Interviewer: The target is a DUF2218 domain-containing protein: MPRSEARVATDRPHRYAKQLASHLGRRSETSWDEETGEGRLLFQNGTGSLTAVDGALLLSVESEAEHLDLLEDVVGRHLVRFGTKDELVVEWRRDTGEPGTSQRKAEDAE

The starting binder is: SLSPEERIELAREKYRLGREEFERVMEIFRKEGPRMSKKEQLALLIRGFKFINKQILDIEELASTPEARRMARELREMANVINDLYWDVMNSN

Computed backbone of the complex, before any changes:
């Protein structure tokens, strides 16, 4: 099963992981374990994981290749909104060798 | 290499292509969607999302002017609409 991973540098990985799991619970069955710092996302088209470690939030999604862009985007797009501009940048790396997508908080309109 | 004027003009073309793809996807989805299978609906939405995202990346690589940022933002909003529809279809029976 194709898999994509991202390491998101942050000094608040537990906070953001909890927020992300809570927010994505509308689209998936979620679990978040505060003691271990691990979360699971069960989508209809794949799965995801959240792991808070020292200095980073580790993300993964796993699905058939045709859905990877959409899983990467729903996870990354929602995550980057929780931070300030430039704080959270998500760059996905796929085990297929294909380039992953990236997300960052949109700049204000002019 | 391209001049700033050439870059912004090419970015405008990418914007036009992205907007046209969004309009086409939404028209097909609205008119033909009820007669399409779930797999066909998902394929339409995935294709549109990927195409529009490609245009966004191209625009951002070409220019960083206020106009280019506005174009990329507008296409991002369109891509988000398609993404939301994708999840609605994916989660339906």
């Amino acid at each position: 099963m194709p898999r994509s991973e991202a390491r998101v540098a942050t000094d608040r990985p537990h906070r953001y992981a909890k927020q992300l799991a809570s927010h994505l619970g509308r689209r998936s069955e979620t679990s978040w374990d505060e003691e271990t710092g691990e979360g699971r996302l069960l989508f209809q088209n794949g799965t995801g994981s959240l792991t808070a470690v020292d200095g980073a939030l580790l993300l993964s999604v796993e699905s058939e290749a045709e859905h990877l862009d959409l899983l990467e985007d729903v996870v990354g797009r929602h995550l980057v909104r929780f931070g300030t501009k430039d704080e959270l940048v998500v760059e996905w790396r796929r085990d297929t060798g294909e380039p992953g997508t990236s997300q960052r908080k949109a700049e204000d309109a002019e | 290499s391209l001049s700033p004027e050439e870059r912004i003009e090419l970015a405008r073309e990418k914007y036009r292509l992205g907007r046209e793809e969004f309009e086409r996807v939404m028209e097909i989805f609205r008119k033909e969607g009820p007669r399409m299978s779930k797999k066909e609906q998902l394929a339409l939405l995935i294709r549109g999302f990927k195409f529009i995202n490609k245009q966004i990346l191209d625009i951002e690589e070409l220019a960083s002017t206020p106009e280019a940022r506005r174009m990329a933002r507008e296409l991002r909003e369109m891509a988000n609409v398609i993404n939301d529809l994708y999840w609605d279809v994916m989660n339906s029976n």

Designer: All structures and outcomes here are computed predictions, not measurements, and real binding may differ.

Interviewer: The first round changes binder Ile46 to Ala and Asn80 to Asp. The originals rest against target Leu70 and Arg77, respectively. Might this make a weaker binder?

Designer: Yes, it is predicted to be weaker. Ala46 only grazes target Glu66 and Leu70, while Asp80 sits near the target's negative Asp73. Lost packing, repulsion or both could be responsible.

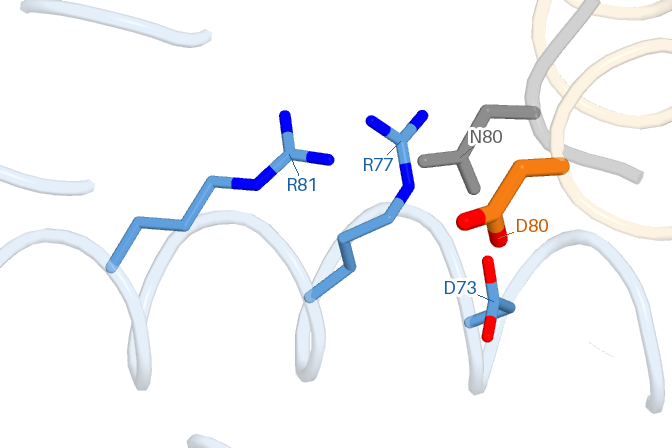
Asn80 to Asp, with the old side chain gray, the new one orange, and target Asp73, Arg77 and Arg81 blue. In every panel, a dashed line is a polar contact in that particular model; the text goes by what most predictions agree on, which may be fewer bonds.

Interviewer: Binder Lys50 lies against target Asp69. Does Lys50 to Leu do anything to binding?

Designer: Yes, it greatly weakens predicted binding, leaving no reliable pose. Leucine probably suits that acidic spot poorly.

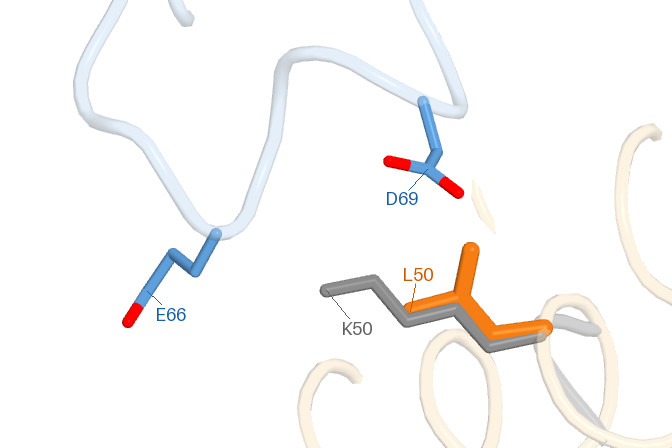
Lys50 to Leu, overlaid on the earlier pose, with target Glu66 and Asp69.

Interviewer: I only have budget for improvements. Binder Asn91 brushes target Arg27 and Gln44. Does Asn91 to Glu qualify?

Designer: It doesn't; expected binding drops sharply. The binder's placement becomes uncertain, so contacts cannot tell us why.

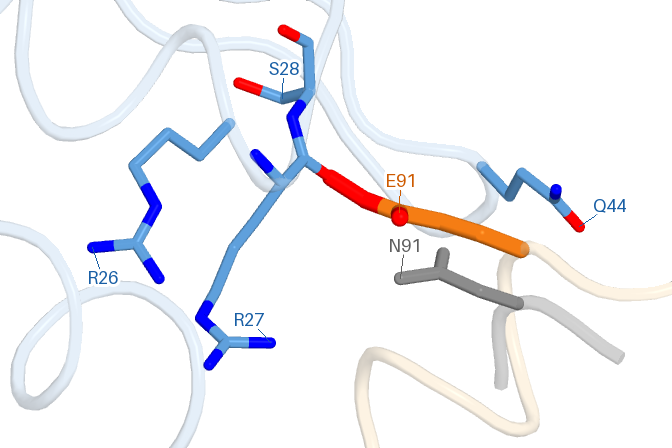
Asn91 to Glu, with target Arg27, Ser28 and Gln44.

Interviewer: Binder Arg70 has no stable target contact. Statement: Arg70 to Met would impair recognition. True?

Designer: True, and severely, in the prediction. No dependable complex emerges, and the cause is unclear.

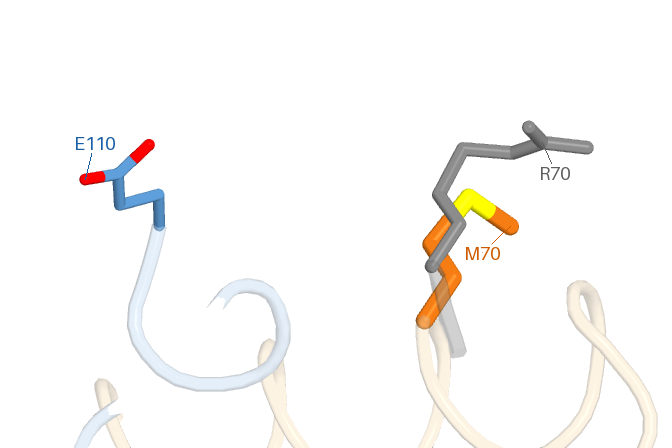
Arg70 to Met, with target Glu110.

Interviewer: Binder Lys50 touches target Asp69, and binder Asn83 hydrogen-bonds to target Asp73. With Lys50 to Tyr and Asn83 to Trp, is binding stronger or weaker?

Designer: Much weaker, as modelled, with no settled pose. Bulky aromatics may fit these acidic partners badly, though neither change can be blamed alone.

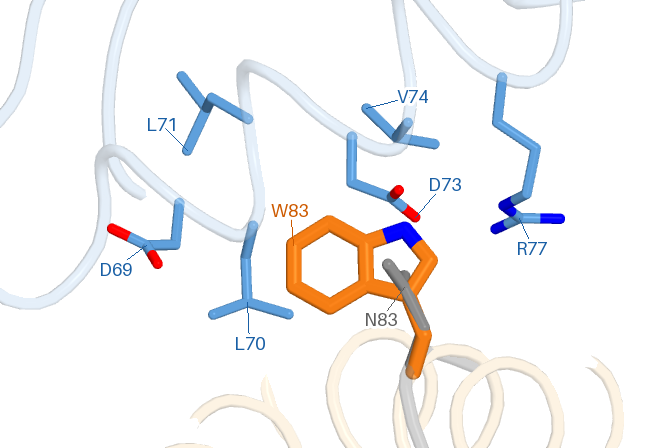
Asn83 to Trp, overlaid on the earlier pose, with target Leu70, Asp73 and Val74.

Interviewer: Binder Asn53 has no consistent partner on the target. I wonder whether Asn53 to Arg weakens binding.

Designer: It is predicted to be far stronger, in fact, and this becomes the best design so far. Arg53 reaches Thr101 in a target loop, probably thanks to its length. Binder Lys38 gains a hydrogen bond to target Gln44, and binder Lys50 and Asn83 bond to the target backbone, although binder Tyr86 and Trp87 lose some contacts.

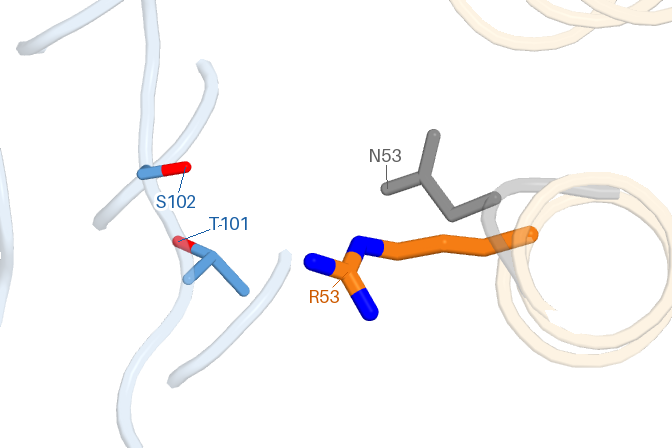
Asn53 to Arg, with target Thr101 and Ser102.

Interviewer: With Arg53 kept, binder Lys50 forms a salt bridge with target Asp69 and bonds to target Glu66's backbone, while binder Arg73 has no steady partner. Do Lys50 to Asn and Arg73 to Tyr together affect binding at all?

Designer: Yes, they greatly weaken computed binding, and the pose becomes unreliable. Losing lysine's charge and reach is plausible as a cause, but Tyr73 may contribute.

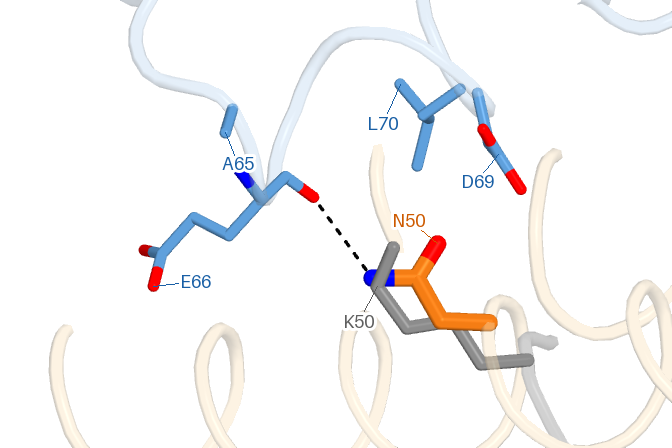
Lys50 to Asn, with target Glu66 and Asp69.

Interviewer: Binder Asn80 hydrogen-bonds to target Arg77. Does Asn80 to Gln earn a place in my budget?

Designer: No, predicted binding falls steeply. Gln80 still touches that arginine but loses the hydrogen bond, suggesting that the extra carbon misplaces the amide.

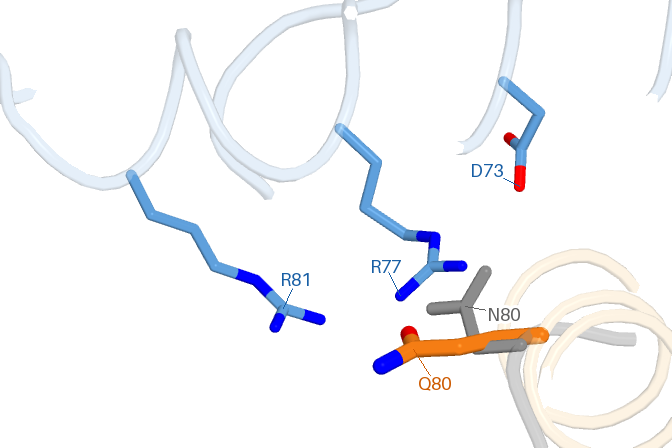
Asn80 to Gln, with target Asp73, Arg77 and Arg81.

Interviewer: Binder Met90 nestles against target Gln44, Asn45 and His67. Met90 to Ala would impair recognition: true?

Designer: True, modelled recognition suffers badly. Of those partners, alanine keeps only Gln44, so it is probably too small to fill the space.

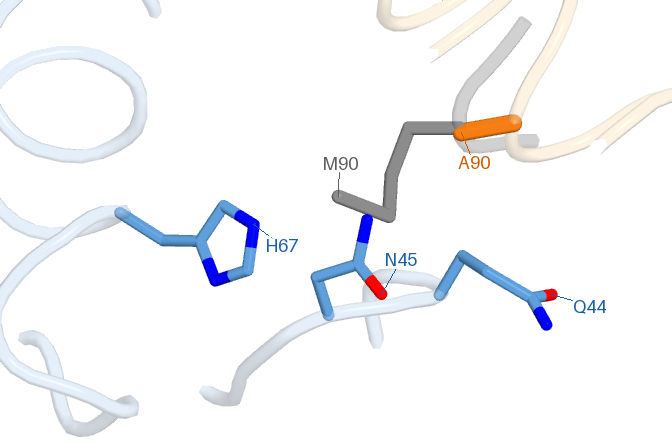
Met90 to Ala, with target Gln44, Asn45 and His67.

Interviewer: Binder Lys38 hydrogen-bonds to target Gln44. Would you call Lys38 to Thr stronger or weaker?

Designer: Far weaker, by prediction. Threonine makes no lasting target contact, likely because it is too short to reach that loop.

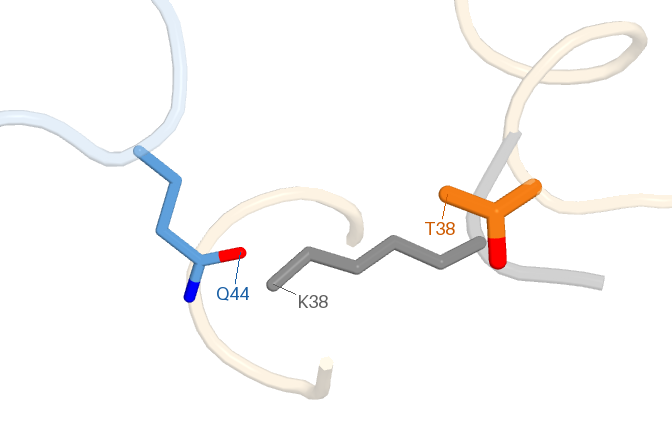
Lys38 to Thr, with target Gln44.

Interviewer: Back to binder Lys50, which holds target Glu66 and Asp69. Could you tell me if Lys50 to Arg makes a weaker binder?

Designer: Yes, a much weaker one is expected. Arginine keeps both the salt bridge and the backbone hydrogen bond. Binder Phe49 slips off target Asp69, and binder Met90 off target Gln44, but the contacts don't clearly explain so large a drop.

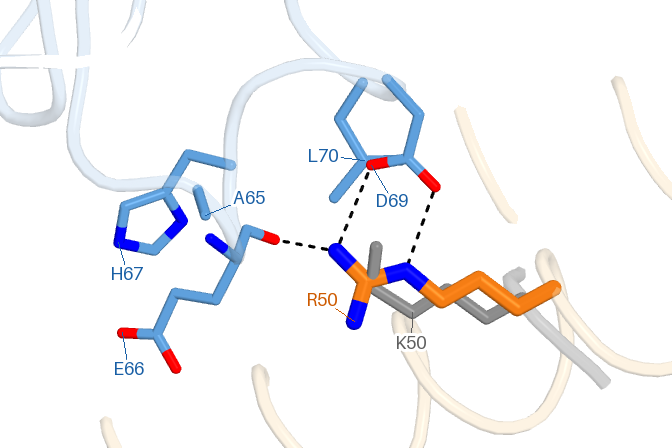
Lys50 to Arg, with target Glu66 and Asp69.

Interviewer: Binder Asn91 now sits against target Arg27 and Ser28. Does Asn91 to Met do anything?

Designer: Yes, it weakens predicted binding. Methionine keeps only target Arg27, and binder Lys50 loses its salt bridge and hydrogen bond. Since glutamate also fares poorly, this position may prefer a small, neutral polar residue.

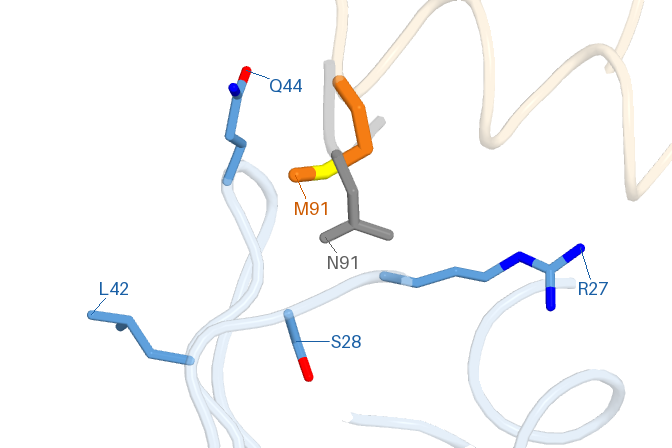
Asn91 to Met, with target Arg27, Ser28 and Gln44.

Interviewer: Binder Glu60 lacks a regular target contact. Does Glu60 to Arg qualify for the budget?

Designer: It qualifies; computed binding goes up, and Arg60 joins Arg53 in the best design so far. It forms a salt bridge with target Asp108, so the charge reversal probably suits the target's acidic tail. Binder Arg76 also pairs with target Asp73, though close to the target's positive Arg77.

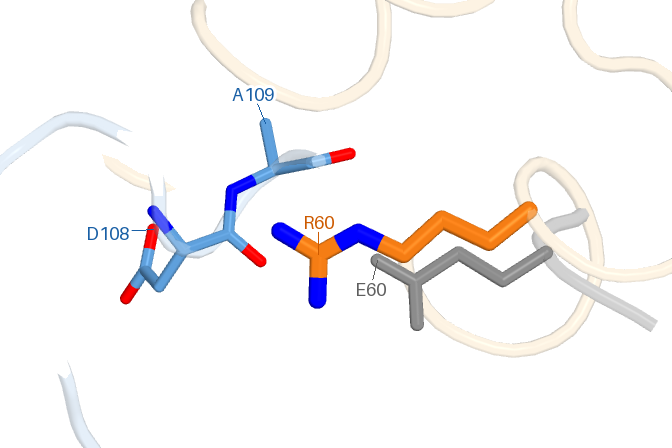
Glu60 to Arg, with target Asp108 and Ala109.

Interviewer: Binder Asn80 still hydrogen-bonds to target Arg77. Statement: Asn80 to Asp, alone this round, would impair recognition. True?

Designer: True, predicted recognition is heavily impaired. Aspartate gains salt bridges with target Arg77 and Arg81, but again lies near target Asp73. That repulsion, with contacts lost elsewhere, may outweigh the gains.

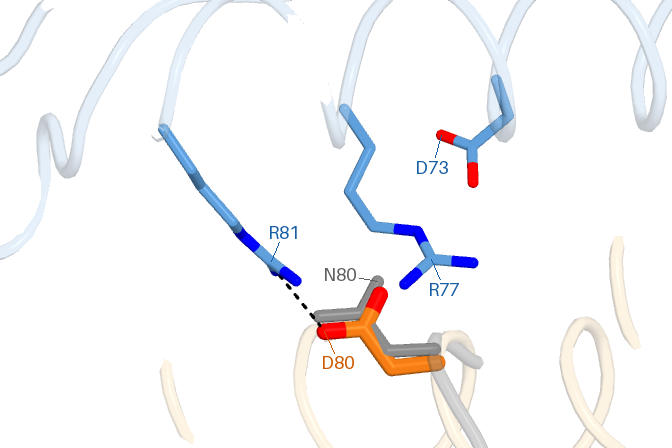
Asn80 to Asp, with target Asp73, Arg77 and Arg81.

Interviewer: Binder Ile46 leans on target His67 and Leu70. Is Ile46 to Tyr stronger or weaker?

Designer: Much weaker, as modelled. Tyrosine touches the same pair, but binder Phe49 loses target Asp69 and binder Lys50 loses target Glu66. The larger ring may disturb its neighbours' fit.

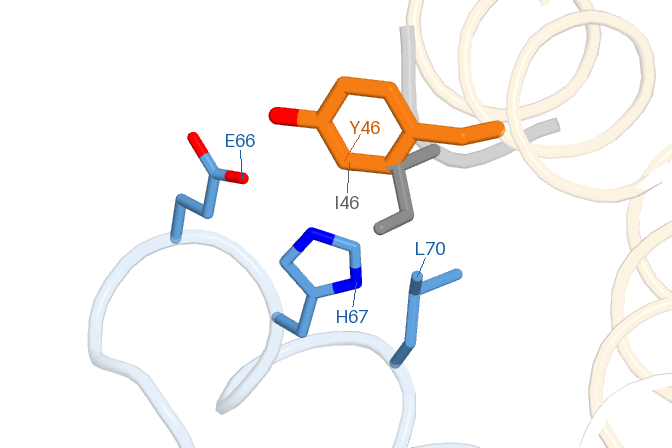
Ile46 to Tyr, with target Glu66, His67 and Leu70.

Interviewer: Binder Leu42 hardly reaches target His67, while binder Asn83 hydrogen-bonds to target Asp73 and the backbone of target Leu70. Might Leu42 to Tyr with Asn83 to Arg weaken binding?

Designer: No, predicted binding is stronger, and both are kept. Tyr42 hydrogen-bonds to target Gln44 and Asn45 and rests against target His67. Arg83 lies along target Leu70 and Val74 and forms a salt bridge with target Asp73, despite the nearby target Arg77. Either change, or both, could supply the gain.

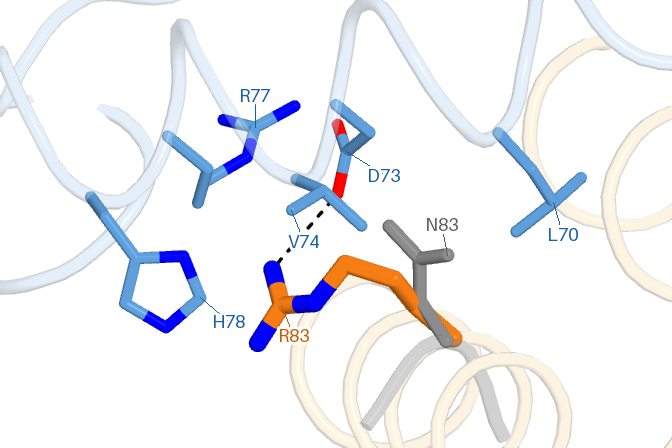
Asn83 to Arg, with target Leu70, Asp73, Val74 and Arg77.

Interviewer: Which design is best overall?

Designer: The one combining Leu42 to Tyr, Asn53 to Arg, Glu60 to Arg and Asn83 to Arg. It ranks far above the start, with a confidently predicted interface: SLSPEERIELAREKYRLGREEFERVMEIFRKEGPRMSKKEQYALLIRGFKFIRKQILDIRELASTPEARRMARELREMANVIRDLYWDVMNSN

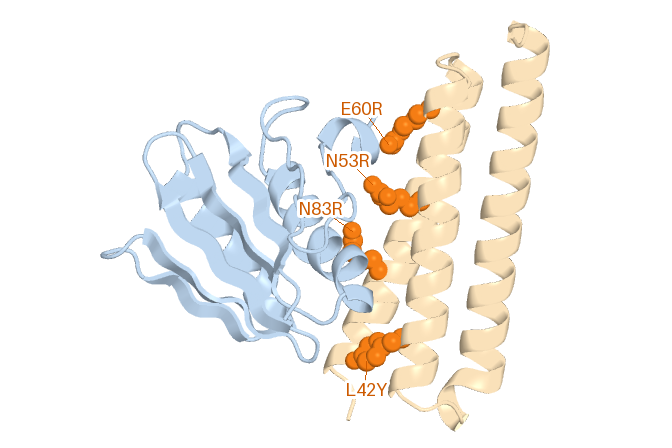
The final complex, with the target pale blue, the binder pale orange and the changed side chains as orange spheres.

Interviewer: What does this target want from a binder?

Designer: The predictions favor hydrophobic cover for the target helix bearing Leu70, Leu71 and Val74, supplied by binder Ile46, Phe49, Tyr86, Trp87 and Met90. Beside that, they favor long hydrogen-bonding side chains, binder Lys38 and possibly Tyr42, facing the target's Gln44 loop.

Positive residues suit the acidic patches: binder Lys50 at target Asp69, binder Arg76 and Arg83 at target Asp73, and binder Arg60 at the tail, where its final partner is target Glu107. Binder Arg53 adds reach to target Thr101, while binder Asp84 and Asp88 pair with target Arg27.

On the binder, the predictions argue against shrinking Lys38 or Met90, putting tyrosine at 46, or replacing Asn80 or Asn91 with longer or acidic residues. Nor is a change safe just because it looks mild or remote: Lys50 to Arg and Arg70 to Met both sharply reduce predicted binding.